Editing a minibinder against an endonuclease domain-containing protein

The target is an endonuclease domain-containing protein from Pseudomonadota: MAAPRRARAKRMRREPTEAEKLFWWEIRDRRLEGHKFKRQYLVAGYIADFVCLERKLIIELDGGQHSETTEYDAKRSADLQVHGFRVLRIWNAEIFKNMEGVIDAVLAELGSSSPSPSP

The starting binder is: MSLEEELEDVEIIAGMVYYYAKILIRYKRDLKNGASEEDIRELEQDLIDSIRELEEAIKEFVEALRSQ

This is the structural model for those sequences.
């Protein structure tokens, strides 16, 4: 009786890793309109899941944890914002349910301060 | 677990299968030199693992439906 519950628990623990991996494959090597992203990069004393230094955009994947981490997350976001970074938070589940919408949101953030030149 | 939670598990894992497959298709179609054979093998294994997980999740969902 424990095997199905154990398999689900293992799967849920791996889900953040799978979301990070899939998202990285979509944005790595300047695939997202030529923007360079770094993975697991130290910024202002915090490790960012993904960062585009040129556009000062940090992308954080969130596993849907309780709001009890909200105080830490608020301070982290505030500290990063003081250093000029915007933080876009994406639920891990959205990676699997709606990757296209996630990419659209990221592109909107990347273009919000200056438009790209025409080809 | 509720039926809705069981179904969400199925949805999430199906997404893993879909996106791993989509990346592999794109990668093989483009024949890009930037990816190693090791990268491709890892993606293929991730796809295979996700398919196995999807089968388990579907079985669990069907069992949950039948227990209603």
């Amino acid at each position: 009786m424990a095997a199905p519950r154990r398999a689900r628990a293992k799967r849920m623990r791996r889900e953040p890793t799978e979301a990070e991996k899939l998202f990285w494959w979509e944005i790595r090597d300047r695939r997202l309109e030529g923007h360079k992203f770094k993975r697991q990069y130290l910024v202002a004393g915090y490790i960012a899941d993904f960062v585009c230094l040129e556009r000062k955009l940090i992308i954080e994947l969130d596993g849907g944890q309780h709001s009890e981490t909200t105080e830490y997350d608020a301070k982290r976001s505030a500290d990063l914002q003081v250093h000029g970074f915007r933080v876009l938070r994406i639920w891990n589940a959205e990676i699997f349910k709606n990757m296209e919408g996630v990419i659209d949101a990221v592109l909107a953030e990347l273009g919000s301060s200056s438009p790209s030149p025409s080809p | 677990m509720s039926l809705e939670e069981e179904l969400e598990d199925v949805e999430i894992i199906a997404g893993m299968v879909y996106y791993y497959a989509k990346i592999l298709i794109r990668y093989k179609r483009d024949l890009k030199n930037g990816a190693s054979e090791e990268d491709i093998r890892e993606l293929e294994q991730d796809l295979i693992d996700s398919i196995r997980e999807l089968e388990e999740a579907i079985k669990e969902f069907v069992e949950a439906l039948r227990s209603q």

All structures and binding effects described here are computed predictions, not measurements.

What happens when binder aspartate 9 goes to proline and glutamate 11 to glutamine? The candidate ranks far lower than the starting design, our first baseline, and has no reliable pose. Asp9 formed salt bridges with target Arg8 and Arg11, while Glu11 rested against target Lys97. Both edits remove negative charge beside basic residues, and proline also tends to break helices, so either could be responsible.

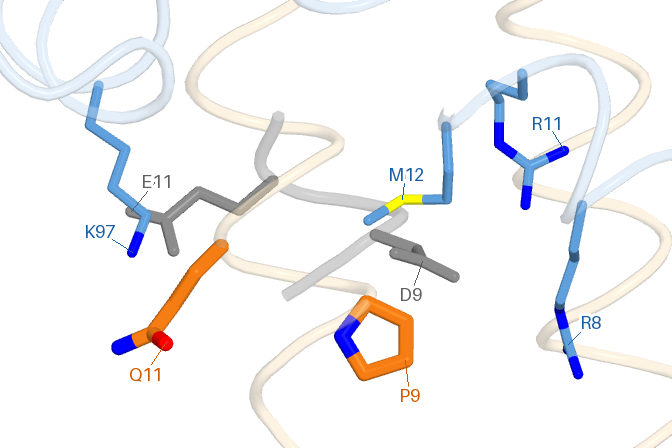
Binder aspartate 9 to proline and glutamate 11 to glutamine, overlaid on the baseline pose near target Arg8, Arg11 and Lys97, with old side chains gray, new ones orange and target residues blue. Dashes in these pictures mark polar contacts in a single prediction; only those that persist from model to model count as bonds in the text.

How about glutamate 6 to phenylalanine with glutamate 53 to aspartate? The pair is predicted to be strongly deleterious, leaving the binder's placement uncertain. Binder Glu53 paired with target Arg14, which a shorter acid may struggle to reach. Binder Glu6 had no stable contact, but its replacement could matter too.

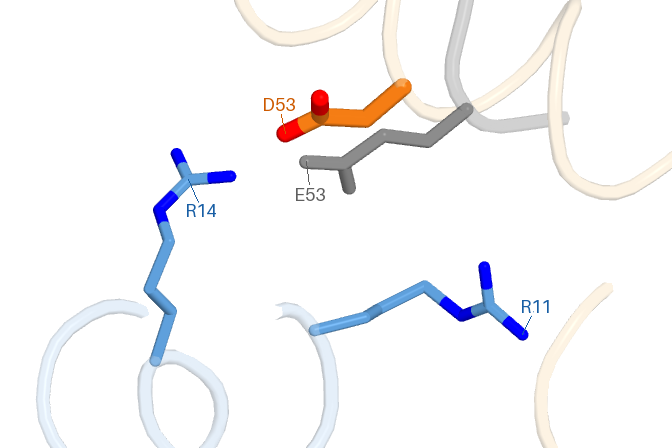
Binder glutamate 53 to aspartate, overlaid on the baseline pose near target Arg11 and Arg14.

What does glutamate 6 to isoleucine do alone? It underperforms badly in silico, again without a dependable pose. No lost contact explains this, since binder Glu6 had no steady partner. Perhaps an acid suits the nearby arginine-rich target helix better than a hydrophobic group does.

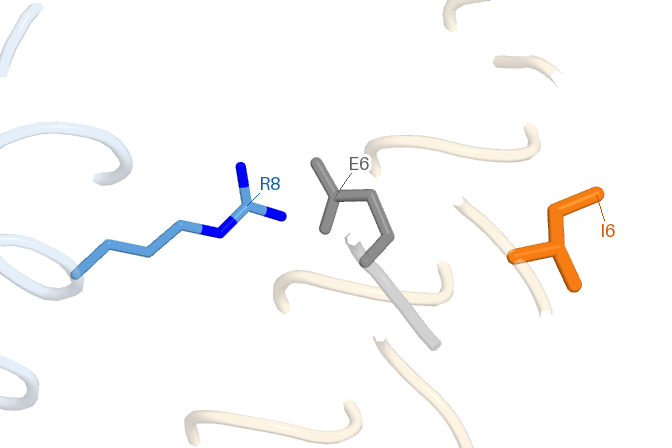
Binder glutamate 6 to isoleucine, overlaid on the baseline pose near target Arg8.

And glutamate 6 to aspartate with tyrosine 19 to glutamine? This candidate ranks higher and becomes the baseline. Binder Asp6 keeps the charge, still without a steady partner. Binder Gln19 lies against target Leu22, Phe96 and Met99 as the tyrosine did, but its hydrogen bond goes to the backbone of Phe96 instead of Met99.

The pose also shifts. Binder Tyr27 gains hydrogen bonds to target Arg31 and the Trp25 backbone, and binder Ile23 meets target Glu26. Binder Arg26 escapes the like charge of target Arg31, while binder Asp9 and Ile13 lose target Arg11. The slimmer glutamine may let the helix settle differently, though neither edit is tested alone.

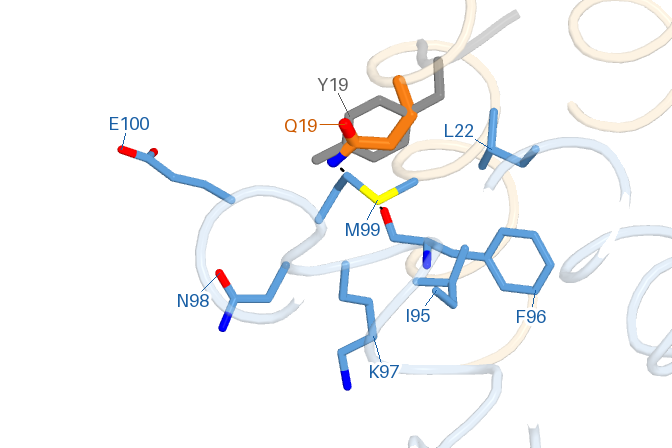
Binder tyrosine 19 to glutamine, with target residues including Leu22, Phe96 and Met99.

Where do glutamate 8 to lysine and glycine 15 to alanine lead? To a much lower rank and no trustworthy pose. Binder Gly15 only grazed target Phe96, and even a methyl group might crowd that ring. Binder Glu8 had no stable contact in this baseline, but it paired with target Lys97 at the start, so reversing its charge is also suspect.

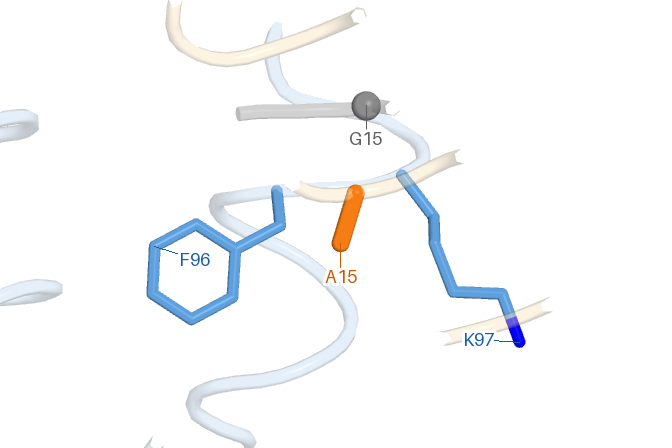
Binder glycine 15 to alanine, overlaid on the baseline pose near target Phe96 and Lys97.

What about glutamate 42 to aspartate with glutamate 60 to tyrosine? The predicted effect is severely deleterious, with no clear docking position. Binder Glu42 leaned on target Trp25, and binder Glu60 just brushed target Arg6. Losing an acid near the target's basic helix may hurt, but these contacts do little to explain so large a drop.

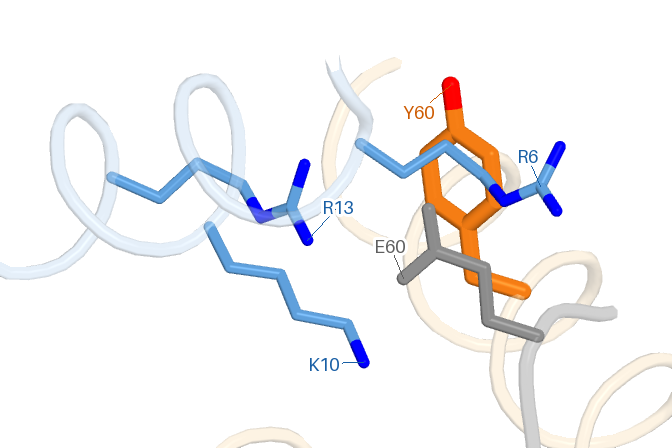
Binder glutamate 60 to tyrosine, overlaid on the baseline pose near target Arg6, Lys10 and Arg13.

How do methionine 16 to alanine and lysine 28 to leucine fare? They underperform the baseline by a wide margin in silico, and the pose becomes unreliable. Binder Met16 sat against target Phe96, and alanine would probably leave a gap beside that ring. Binder Lys28 had no regular partner, though its edit cannot be ruled out.

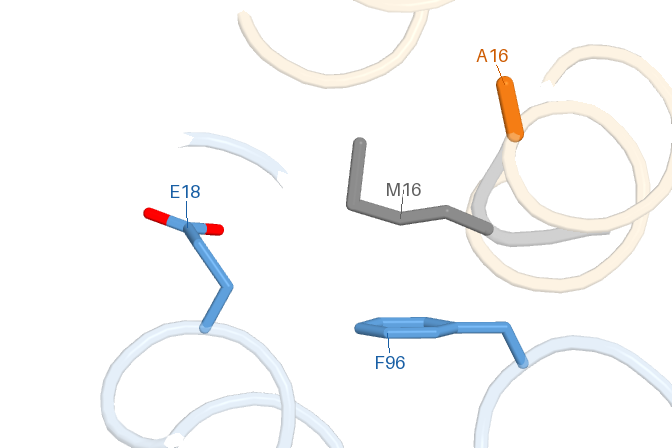
Binder methionine 16 to alanine, overlaid on the baseline pose near target Glu18 and Phe96.

What follows from aspartate 9 to asparagine with glutamate 60 to aspartate? The candidate ranks far lower and cannot be placed with confidence. In this baseline, binder Asp9 forms a salt bridge with target Arg13, and asparagine keeps its shape without its charge. That seems a likelier cost than shortening binder Glu60, which hardly reached target Arg6, but the effects are not separated.

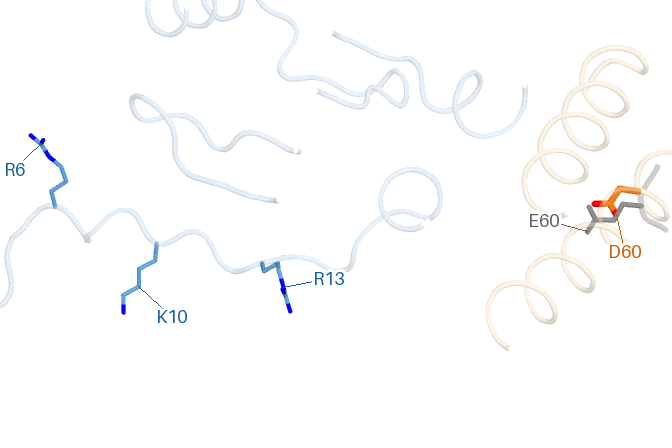
Binder glutamate 60 to aspartate, with target Arg6, Lys10 and Arg13.

What if the only edit is aspartate 9 to tyrosine? It is predicted to be highly deleterious, and no convincing pose emerges. Tyrosine cannot replace the salt bridge from binder Asp9 to target Arg13. Proline, asparagine and tyrosine differ greatly in shape but are all uncharged, which suggests that charge matters here.

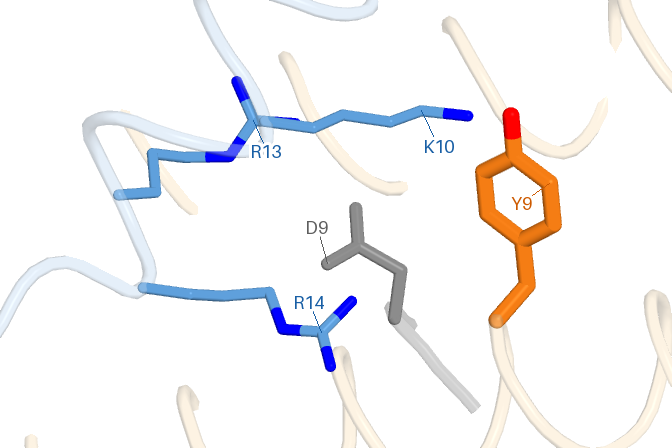
Binder aspartate 9 to tyrosine, overlaid on the baseline pose near target Lys10, Arg13 and Arg14.

How does leucine 43 to serine compare? It ranks far below the baseline, with the binding mode unresolved. Binder Leu43 pressed against target Trp25, whose broad indole ring suits a hydrophobic neighbor. Small, polar serine probably leaves the ring poorly covered, and may weaken the binder's second helix too.

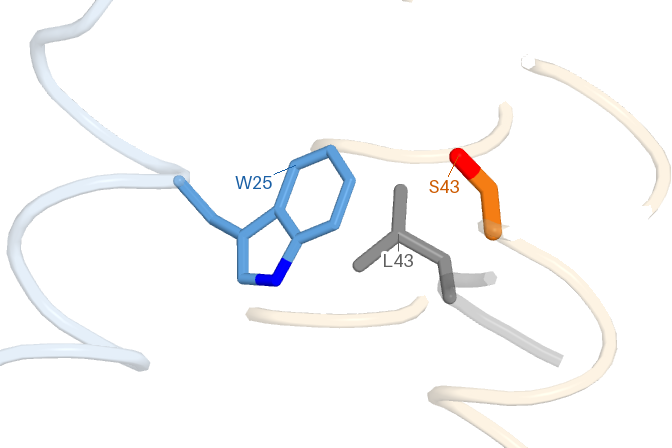
Binder leucine 43 to serine, overlaid on the baseline pose near target Trp25.

What comes of glutamate 42 to aspartate with aspartate 46 to histidine? The pair underperforms in silico. Binder Asp42 still touches target Trp25. Binder His46, however, merely rests against target Lys21, where aspartate made a salt bridge and also hydrogen-bonded to target Trp25.

The pose shifts, bringing binder Asp9 back to target Arg8 and Arg11 and binder Ile13 back to Arg11, while binder Ile23 leaves target Glu26. The lost polar bonds at position 46 plausibly outweigh these gains, although that edit is not isolated.

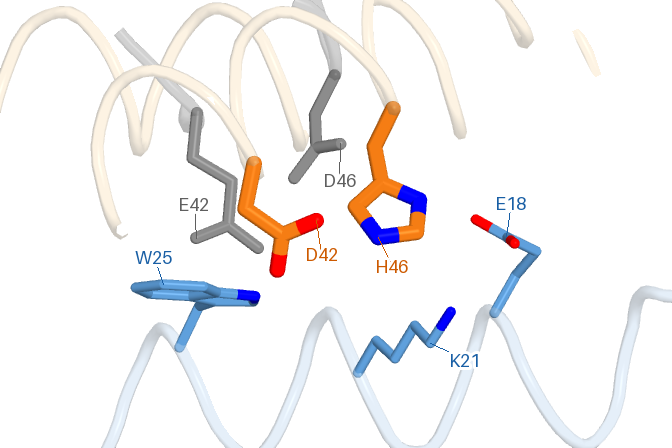
Binder aspartate 46 to histidine and glutamate 42 to aspartate, with target Glu18, Lys21 and Trp25.

What is the effect of aspartate 39 to tryptophan? It is predicted to be sharply deleterious, leaving no well-defined pose. Binder Asp39 lay against target Trp25, close to the like charge of target Asp29. Removing that repulsion might seem helpful, but there may be no room for another indole ring.

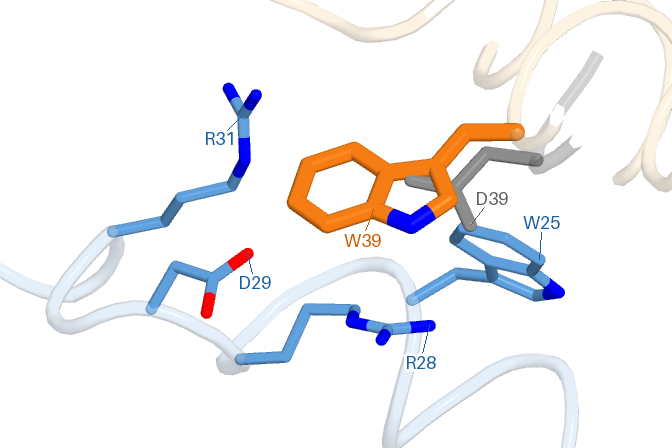
Binder aspartate 39 to tryptophan, with target Trp25, Arg28, Asp29 and Arg31.

And lysine 22 to arginine? This edit is predicted to be beneficial and is carried into the baseline. Binder Lys22 had no steady partner, whereas Arg22 forms a salt bridge with target Glu26. Arginine's longer reach and flat guanidinium group suit a carboxylate. That apparently outweighs binder Ile23 losing target Glu26 and binder Arg26 again approaching target Arg31.

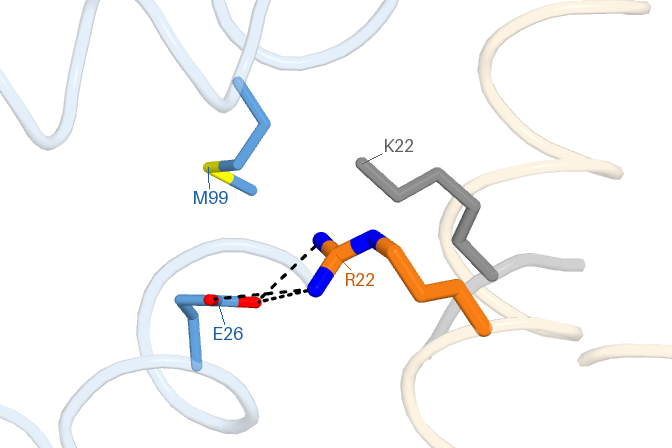
Binder lysine 22 to arginine, with target Glu26 and Met99.

What do isoleucine 12 to threonine and methionine 16 to isoleucine do together? They outperform the baseline in silico, and both are kept. Binder Thr12 stays against target Phe96. Binder Ile16 retains methionine's contacts with target Glu18 and Phe96 and adds Leu22, so its branched shape may fit this patch better.

Elsewhere, binder Glu60 gains a salt bridge with target Arg11, and binder Arg26 moves clear of target Arg31, though binder Asp9 now sits near the like-charged target Glu15. The credit belongs to the pair.

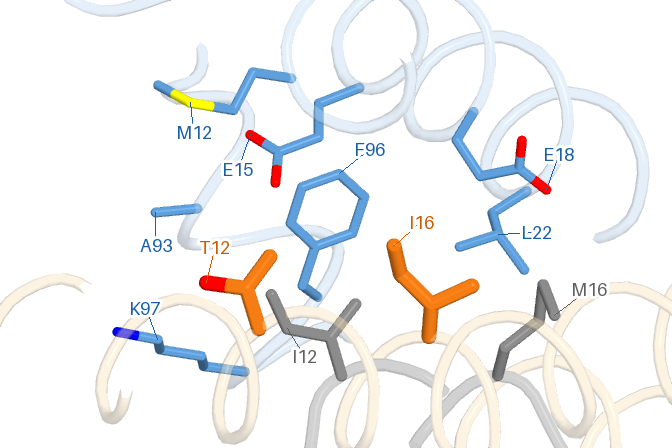
Binder methionine 16 to isoleucine and isoleucine 12 to threonine, with target residues including Glu18, Leu22 and Phe96.

How does aspartate 9 to tyrosine fare alongside tyrosine 20 to aspartate? The candidate ranks much lower, without a credible pose. Replacing binder Asp9 removes the repulsion from target Glu15 but also a salt bridge with target Arg11. Binder Tyr20 hydrogen-bonded to target Glu18 and covered both it and Leu22, whereas aspartate would put acid beside acid. Since Tyr9 alone was already damaging, the cost at position 20 is unknown.

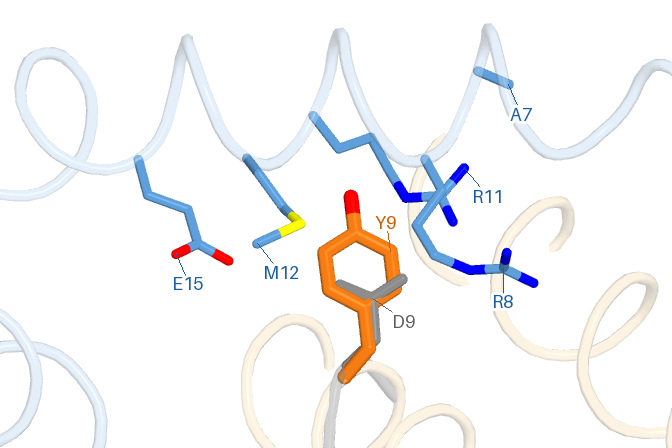
Binder aspartate 9 to tyrosine, overlaid on the baseline pose near target Arg8, Arg11 and Glu15.

What about glutamate 60 to leucine with glutamate 63 to methionine? The pair is predicted to be deleterious. Binder Glu60 touched target Pro4 and formed salt bridges with target Arg8 and Arg11, none of which leucine maintains. Binder position 63 has no stable contact either way. The salt bridges from binder Asp6 to target Arg8 and binder Asp9 to target Arg11 also vanish, as does the repulsion from target Glu15, suggesting that the acids hold this basic helix collectively.

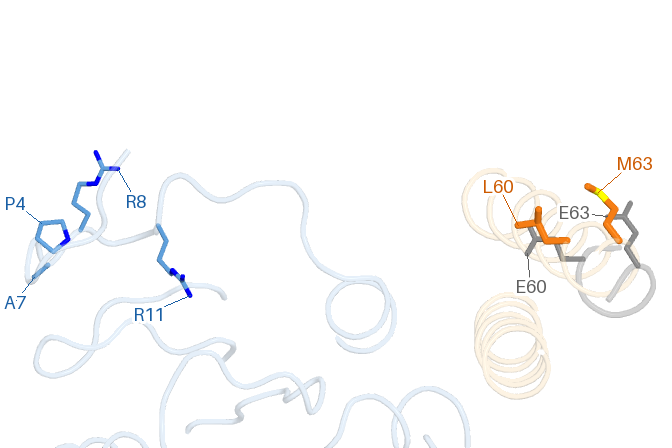
Binder glutamate 60 to leucine and glutamate 63 to methionine, with target Pro4, Ala7, Arg8 and Arg11.

The best design carries glutamate 6 to aspartate, isoleucine 12 to threonine, methionine 16 to isoleucine, tyrosine 19 to glutamine and lysine 22 to arginine. It ranks far higher than the start, with a confidently predicted interface.

Its sequence is: MSLEEDLEDVETIAGIVYQYARILIRYKRDLKNGASEEDIRELEQDLIDSIRELEEAIKEFVEALRSQ

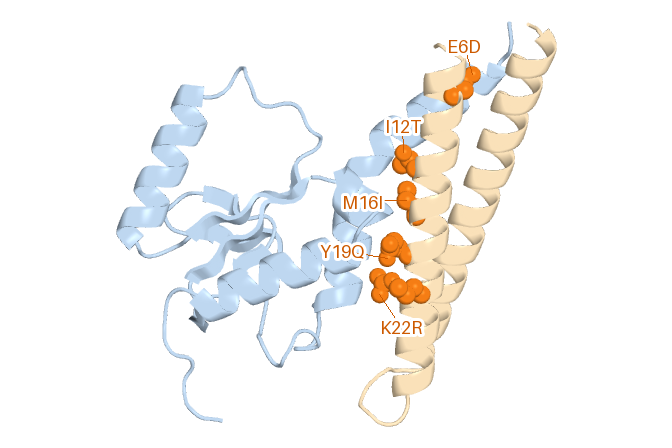
The final complex, with the target pale blue, the binder pale orange and side chains that differ from the start as orange spheres.

The predictions favor acids facing the target's basic helix: binder Asp6, Asp9, Glu53, Glu56 and Glu60 against target Arg8, Arg11 and Arg14. Around target Leu22 and Phe96, they favor close packing from binder Thr12, Ile16, Gln19 and Tyr20, with Gln19 hydrogen-bonding to the target backbone and Tyr20 to target Glu18. Several of these preferences rest on paired edits or untested contacts.

Target Trp25 is best served, in these models, by hydrophobic neighbors such as binder Leu43, Ile23 and Tyr27. Complementary charges surround it: binder Asp46 for target Lys21, binder Arg22 and Arg26 for target Glu26, and binder Asp30 for target Arg31. The clearest things to avoid, from single edits, are a hydrophobic or aromatic replacement for the acid at binder position 6 or 9, a small polar residue at 43 and a bulky ring at 39.